Refining a minibinder against a Rhizobium prophage antirepressor-like protein

The target was a prophage antirepressor-like protein from Rhizobium, or possibly one domain of it, and the binder was a 93-residue miniprotein. All structures and binding outcomes here were predicted by computation, not measured.

Target sequence: MNFPRINTMTTEMHTGDVQRLRFVVLNGSAAYFLAKDVGSLIGLRADDDGDYRSVLEQFGISFFDAVVSDQSGPIGSHALITEQDYKRLIAEAIKRLAVA

Starting design: GGRRRLAFRQEPIGGDPDGAPSVTVTVEIDPSGERPTARVELEENEPMSPTARRTIEARLEAALAEIRELPVDPRDPRYAALVQAYLALALIP

Here is the predicted structure of the unmutated complex.
């Protein structure tokens, strides 16, 4: 059974820290992002278990769970969001910066 | 604040042929003045067609234009993360 293979975009921050944004491409063209990486990137607050699902629901963002893989095999089930919902989260983060 | 540099590396794990192109994007942001300026340099880590390169460059410039219009202070330490998040979309097929 073949699970979708992750792709990783890395960014080296000015602090020297490396941030990662993982995504899979499904059906040959649609990108889906690991919600954990998106939440961390834009500074959303995870719950006590390090899970972003609750905060995503508060934003009205749909997600689905899927097993994904890397070159070593399956790496577990992860919440995935669409590219469109990724854009919605960015827009919401911008609004919070503008108000603050 | 002075100029900030962001370097994105698009590196598909294991050389996945369905992955995003292998490029390095360097963004230099100058937050001084009333209107922040930004420029983008694109380096191909692997050869790509001229059409693909122009498409990525156009998408990066469009994303920067959107970022410049945001009502967000470019001095905010979270601004770089928003720039990263916006520009990542330009690199995804």
């Amino acid at each position: 059974m073949n699970f979708p293979r992750i792709n990783t975009m890395t960014t080296e921050m000015h602090t020297g820290d490396v941030q990662r944004l993982r995504f899979v491409v499904l059906n040959g063209s649609a990108a889906y992002f690991l919600a954990k990486d998106v939440g961390s990137l834009i500074g959303l607050r995870a719950d006590d278990d390090g899970d972003y699902r609750s905060v995503l629901e508060q934003f009205g963002i749909s997600f689905f769970d899927a097993v994904v893989s890397d070159q070593s095999g399956p790496i577990g089930s992860h919440a995935l969001i669409t590219e469109q919902d990724y854009k919605r989260l960015i827009a919401e983060a911008i609004k919070r910066l503008a108000v603050a | 604040g002075g100029r900030r540099r962001l370097a994105f590396r698009q590196e598909p794990i294991g050389g996945d042929p369905d992955g995003a192109p292998s490029v390095t994007v360097t963004v230099e942001i100058d937050p001084s003045g009333e209107r922040p300026t930004a420029r983008v340099e694109l380096e191909e880590n692997e050869p790509m067609s001229p059409t693909a390169r122009r498409t990525i460059e156009a998408r990066l410039e469009a994303a920067l234009a959107e970022i410049r219009e945001l009502p967000v202070d470019p001095r905010d330490p979270r601004y770089a993360a928003l720039v990263q998040a916006y520009l990542a979309l330009a690199l995804i097929p």

The binder rested mainly on its second helix, which met target Leu41, a target strand at Met9 and Thr11, and a target helix from Glu83 to Leu97. Binder Leu70, Pro71 and Val72 extended the contact along that helix, while binder Ile92 lay against target Phe23 and Phe33. The binder's first strand placed Phe8 on target Thr11.

All mutations were in the binder. Each variant was compared with its parent, the best design up to that point.

1. Arg9→Met/Arg78→Leu/Gln84→Leu replaced three polar residues. Arg9 had grazed target residues 8–10, Arg78 lay on target Leu97, and Gln84 touched target Leu41 and hydrogen-bonded to target Thr11. Predicted binding was essentially unchanged, and the parent stayed. The methionine paired its backbone with target Thr10 and Leu78 preserved the arginine's contact, but Leu84 retained only packing on target Thr11. Gains and losses may have cancelled.

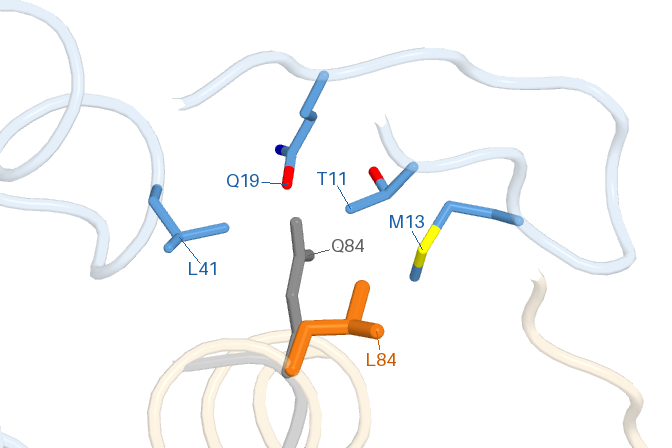
Gln84→Leu, with the old side chain gray, the new one orange, and target Thr11, Met13, Gln19 and Leu41 blue. Here and below, any dashes link polar atoms that lie close in one sampled model; a bond that most other predictions lack is treated as absent in the text.

2. Asp18→Asn/Leu89→Tyr altered a loop residue with no steady partner and a helix leucine lying against target Glu83, Tyr86 and Lys87. The variant scored level with the parent. Asn18 brushed target Val25 and Gly28, and Tyr89 kept the leucine's neighbours, suggesting room for a ring but little reward.

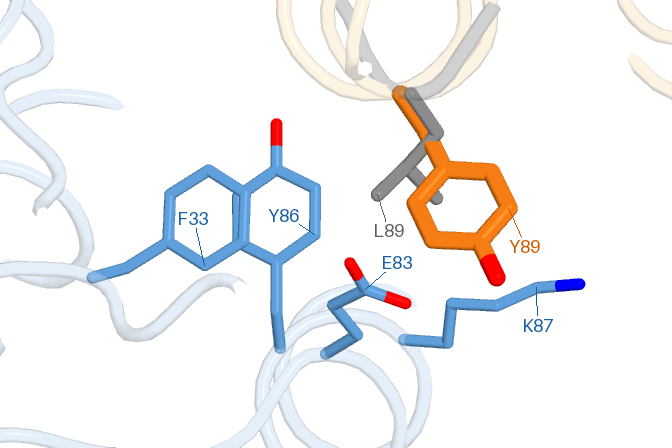
Leu89→Tyr beside target Phe33, Glu83, Tyr86 and Lys87.

3. Ala7→Leu/Leu89→Met changed the same leucine and a strand alanine that skimmed target residues 10–12. Neither gain nor loss was predicted. Both replacements kept the old partners, and added contacts elsewhere, including binder Arg4 on target His14, brought no evident benefit.

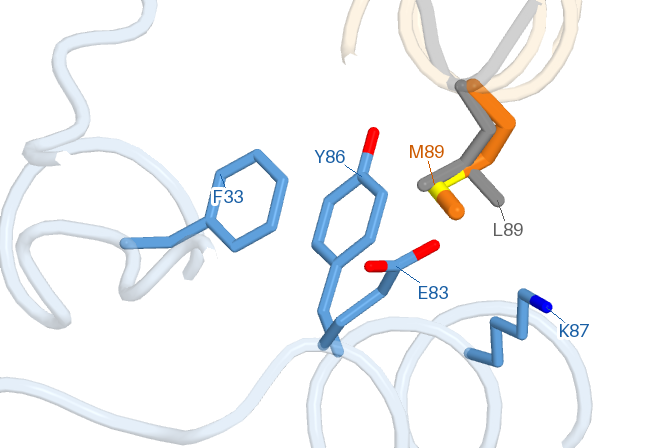
Leu89→Met beside target Phe33, Glu83, Tyr86 and Lys87.

4. Arg9→His/Gly14→Ala replaced the arginine bordering the target strand and a loop glycine without lasting contacts. Predicted binding stayed about the same. His9 paired its backbone with target Thr10, and Ala14 grazed target Arg5. Methionine had made the same pairing, so it probably required no particular side chain.

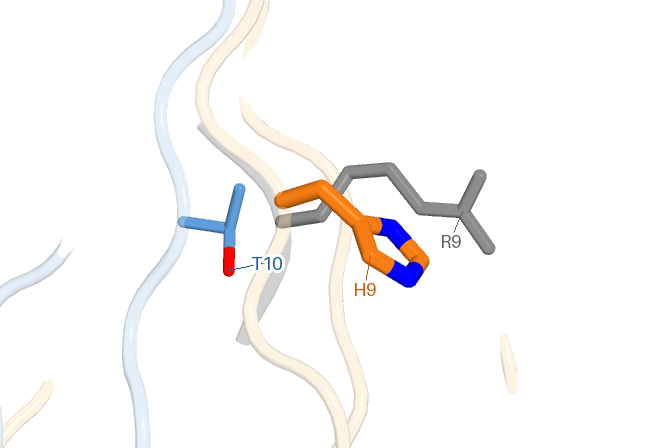
Arg9→His next to target Thr10.

5. Asp76→Glu lengthened a loop side chain that just reached target Leu97. The variant scored alongside the parent. Glutamate settled more fully against that leucine, presumably through its extra methylene, but the contact apparently added little.

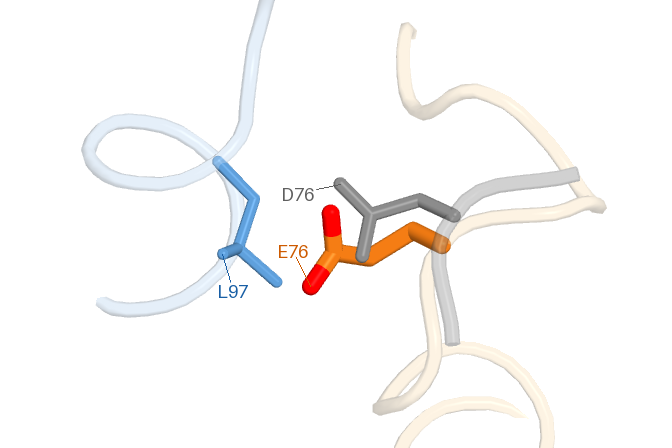
Asp76→Glu next to target Leu97.

6. Ala85→Arg/Tyr86→Arg changed adjacent residues of the second helix. Both had touched target Ile90, the tyrosine also met target Ile94, and the alanine made a backbone hydrogen bond with target Tyr86. A large loss of binding was predicted, and the variant was dropped. No reliable pose emerged, but two long, charged side chains plausibly suited this hydrophobic surface poorly.

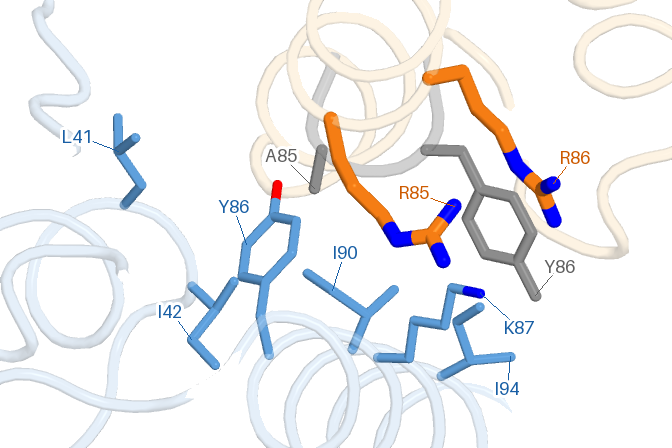
Ala85→Arg/Tyr86→Arg among target Leu41, Ile42, Tyr86, Ile90 and Ile94.

7. Ala85→Gly/Leu91→Tyr removed the methyl group facing target Ile90 and enlarged the helix residue on target Met9. The pair was predicted to destabilize the complex and was discarded. The pose was uncertain. Glycine may have cost packing and helix stability, or tyrosine may have crowded the target strand.

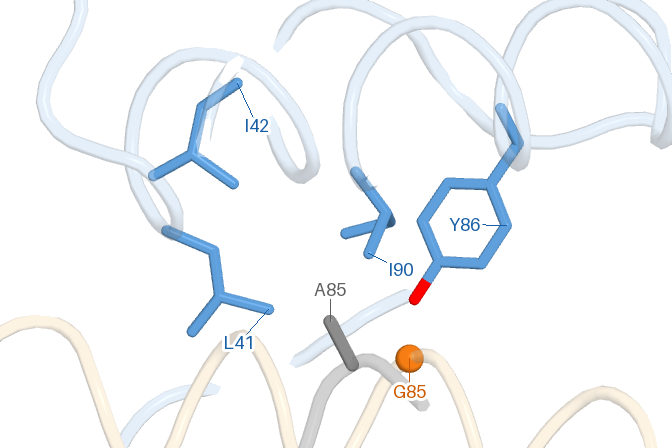
Ala85→Gly among target Leu41, Ile42, Tyr86 and Ile90.

8. Glu11→Ser shortened a loop residue in light contact with target Thr8. The prediction hardly moved. Serine made the same glancing contact, suggesting that the charge mattered little there.

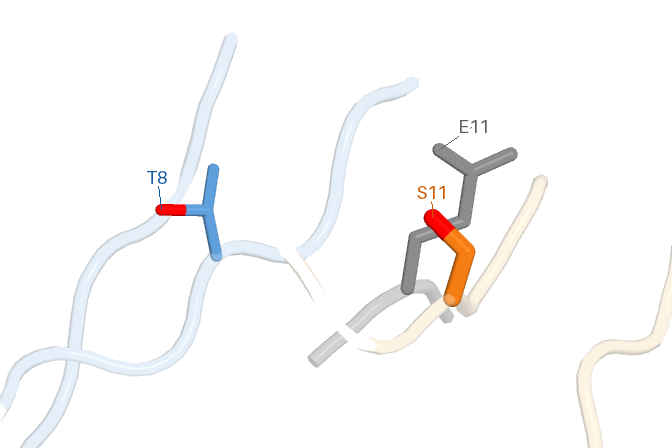
Glu11→Ser next to target Thr8.

9. Ala81→Val enlarged a helix residue at the edge of target Leu41. It was predicted to bind about as tightly as the parent. Valine nestled against target Leu41 and Ile42, although its lower helix propensity may have offset that packing.

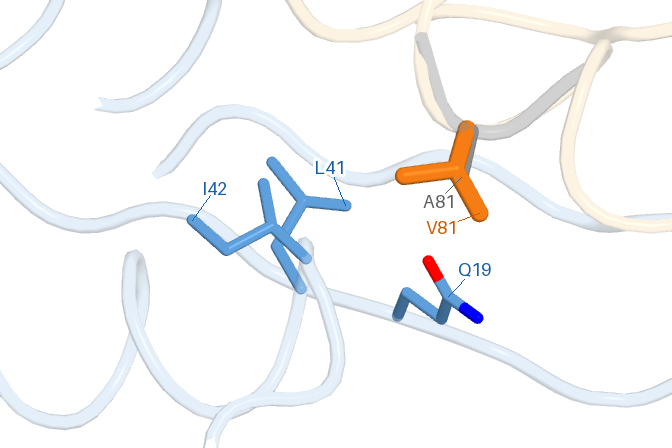
Ala81→Val beside target Gln19, Leu41 and Ile42.

10. Glu11→Arg/Tyr86→Phe/Leu91→Met changed residues that respectively grazed target Thr8, covered target Ile90 and Ile94, and rested on target Met9. The variant scored about even with the parent. Arg11 remained peripheral, Phe86 kept only target Ile90, and Met91 loosened its contact. Conservative hydrophobic replacements thus seemed tolerable at both helix positions.

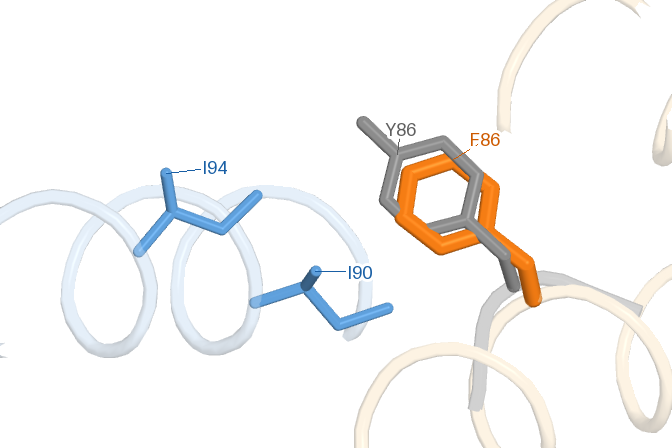
Tyr86→Phe beside target Ile90 and Ile94.

11. Gly14→Asp put a negative charge at a loop position with no regular partner. Predicted binding held steady, so the starting design remained the parent. Aspartate formed a salt bridge with target Arg5 and a hydrogen bond with target Gln71. Such polar contacts may only have repaid the cost of displacing water and ordering the loop.

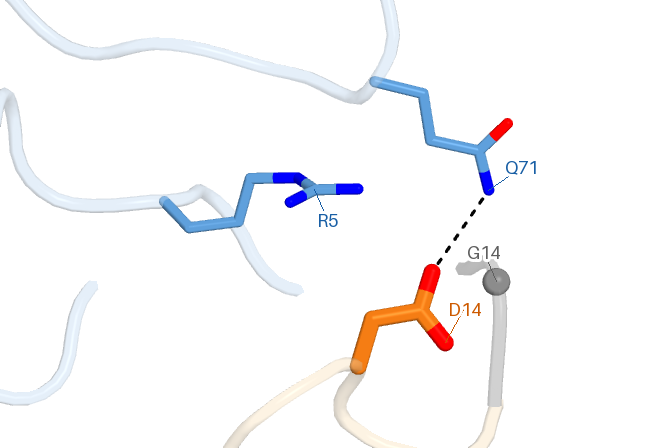
Gly14→Asp beside target Arg5 and Gln71, with the old binder overlaid on the new pose.

12. Phe8→Val/Val72→Ile/Ala85→Lys altered the strand contact with target Thr11, the loop contact with target Ile94 and Leu97, and the helix contact with target Ile90. This variant scored below the parent and was set aside. It could not be placed with confidence. Every replacement of Ala85 had now accompanied a predicted loss, which suggested a snug site for alanine, although none had been tested alone.

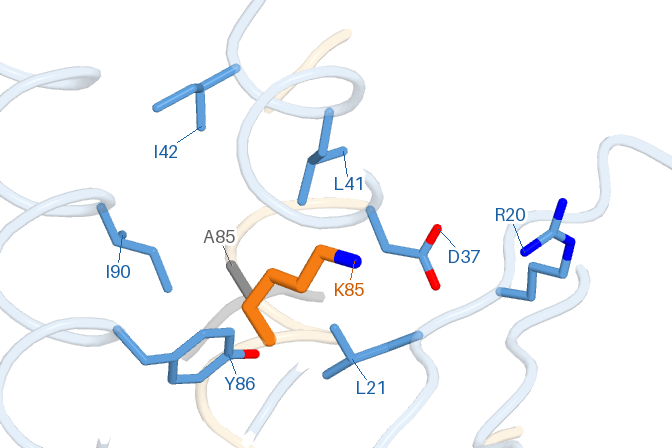
Ala85→Lys among target Asp37, Leu41, Ile42, Tyr86 and Ile90.

13. Gly19→Ser/Pro71→Tyr/Pro93→Tyr changed three loop residues. Gly19 had no stable contact, Pro71 lay on target Ala98, and Pro93 brushed target Ser29. The variant was predicted to bind more weakly, and the parent was kept. There was no dependable pose to explain the result, though removing two prolines may have loosened the loops.

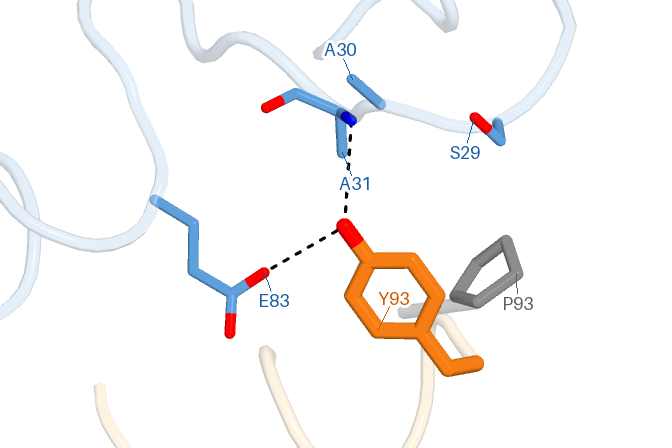
Pro93→Tyr beside target Ser29, Ala30, Ala31 and Glu83.

14. Ala20→Leu/Gln84→Val replaced an unengaged loop alanine and the helix glutamine on target Thr11 and Leu41. The pair was predicted to improve binding, and this variant became the parent. Leu20 reached target Asn7 and Phe23, while Val84 gave up the hydrogen bond but, unlike the earlier leucine, kept both packing partners. Added hydrophobic burial probably helped, but the two contributions could not be separated.

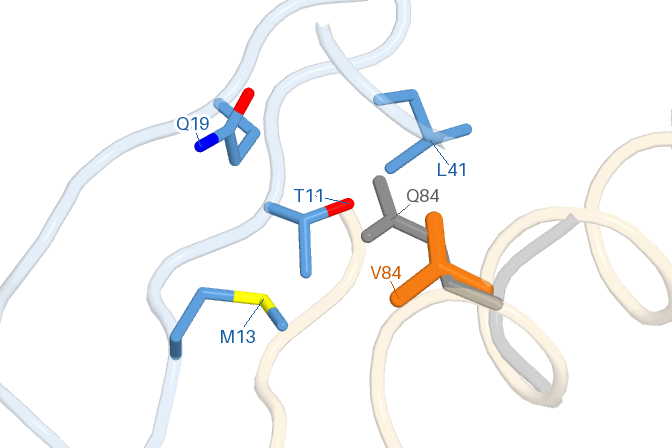
Gln84→Val among target Thr11, Met13, Gln19 and Leu41.

15. Ile13→Val/Gly15→Glu/Ala81→Gly changed a loop isoleucine on target Gln71, a free loop glycine, and the alanine now resting on target Leu41. A predicted gain made this variant the next parent. Val13 touched target Arg5 and Gln71, Glu15 found no steady partner, and Gly81 only skimmed target Met13, Leu41 and Ile42. Binder Asp18 gained target Val25 and binder Arg78 gained target Gly43, while binder Leu82 left target Leu97. The binder may have settled differently, but no single mutation could be credited.

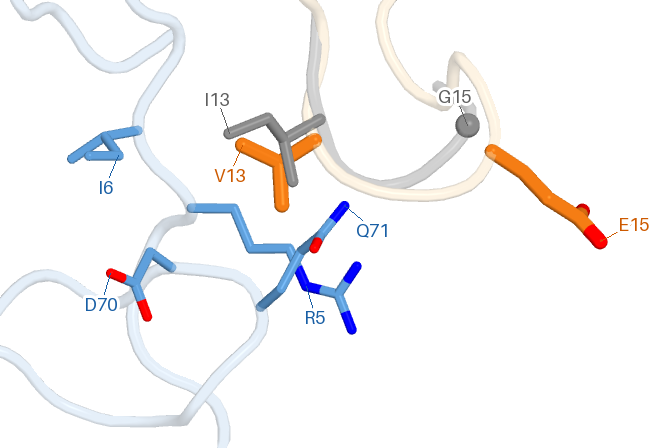
Ile13→Val/Gly15→Glu with target Arg5, Ile6, Asp70 and Gln71.

16. Arg4→Tyr/Gly81→Ala/Val84→Ala replaced a strand arginine on target His14, the lightly engaged helix glycine, and the valine on target Thr11 and Leu41. Together they were predicted to impair binding and were not kept. Tyr4 and Ala81 preserved their predecessors' contacts, whereas Ala84 made only faint ones, and the recent contacts with target Val25 and Gly43 vanished. Lost bulk at position 84 was a plausible cause, though not isolated.

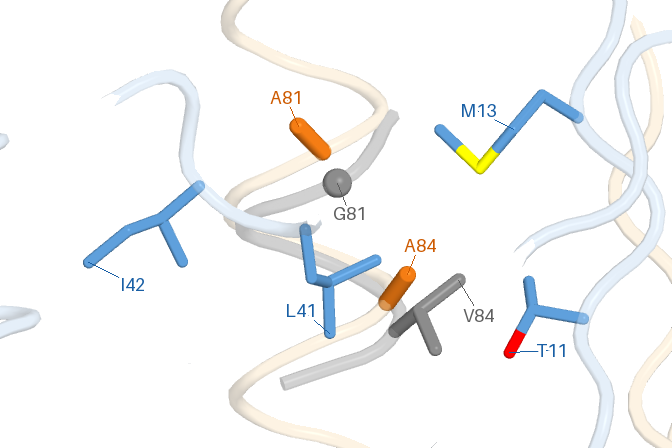
Gly81→Ala/Val84→Ala among target Thr11, Met13, Leu41 and Ile42.

17. Val13→Phe enlarged the loop residue touching target Arg5 and Gln71. No appreciable change in binding was predicted, and valine stayed. The ring also reached target Asp70, but these polar neighbours probably offered little hydrophobic burial.

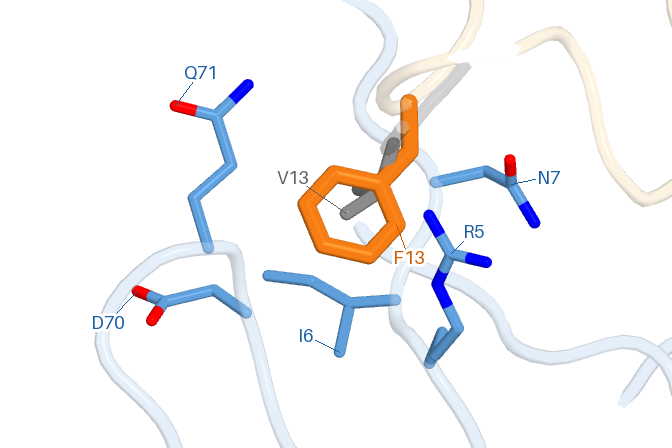
Val13→Phe with target Arg5, Ile6, Asn7, Asp70 and Gln71.

18. Phe8→Leu exchanged the strand's aromatic ring on target Thr11 for an aliphatic side chain. The variant was predicted to bind far more tightly and was adopted. Leu8 lay against target Met9, and binder Leu6 took up target Thr11, although binder Glu11 lost a backbone hydrogen bond with target Thr8. The gain belonged to this one mutation, whose smaller side chain probably let the two strands fit together better.

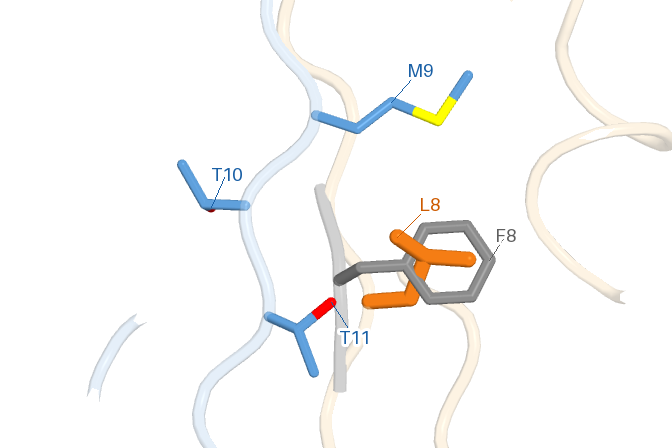
Phe8→Leu beside target Met9, Thr10 and Thr11.

The best design was this last variant, which carried Phe8→Leu/Ile13→Val/Gly15→Glu/Ala20→Leu/Ala81→Gly/Gln84→Val. It scored far above the starting design, and its interface was predicted with confidence.

Final design: GGRRRLALRQEPVGEDPDGLPSVTVTVEIDPSGERPTARVELEENEPMSPTARRTIEARLEAALAEIRELPVDPRDPRYAGLVVAYLALALIP

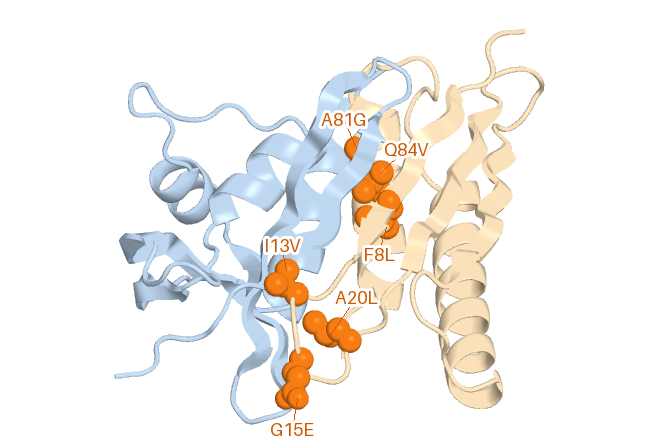
The final complex, with the target pale blue, the binder pale orange, and side chains that differ from the start as orange spheres.

The predictions favored a binder that paired with the target's strand and covered the neighbouring hydrophobic surface. Binder Ala7 and Arg9 made backbone hydrogen bonds with target Glu12 and Thr10, respectively, and Arg9 added a salt bridge to target Glu12. The clearest preference was for leucine over phenylalanine at binder position 8, against target Met9.

Along the binder's helix, the favored pattern was valine at 84, alanine at 85, an aromatic residue at 86, and sizeable hydrophobic residues at 89 and 91. Nonpolar loop residues completed the interface, with 70–72 on the target helix and Leu20 and Ile92 on target Phe23. Leu20 and Val84 were supported only as a pair, and Val13, Glu15 and Gly81 only as a trio.

Extra bulk or charge at the rim generally brought no predicted gain. Predicted losses, all from combined mutations, argued against long charged residues at binder positions 85 and 86, glycine at 85 with tyrosine at 91, shrinking Val84, and replacing Pro71 and Pro93 with tyrosine.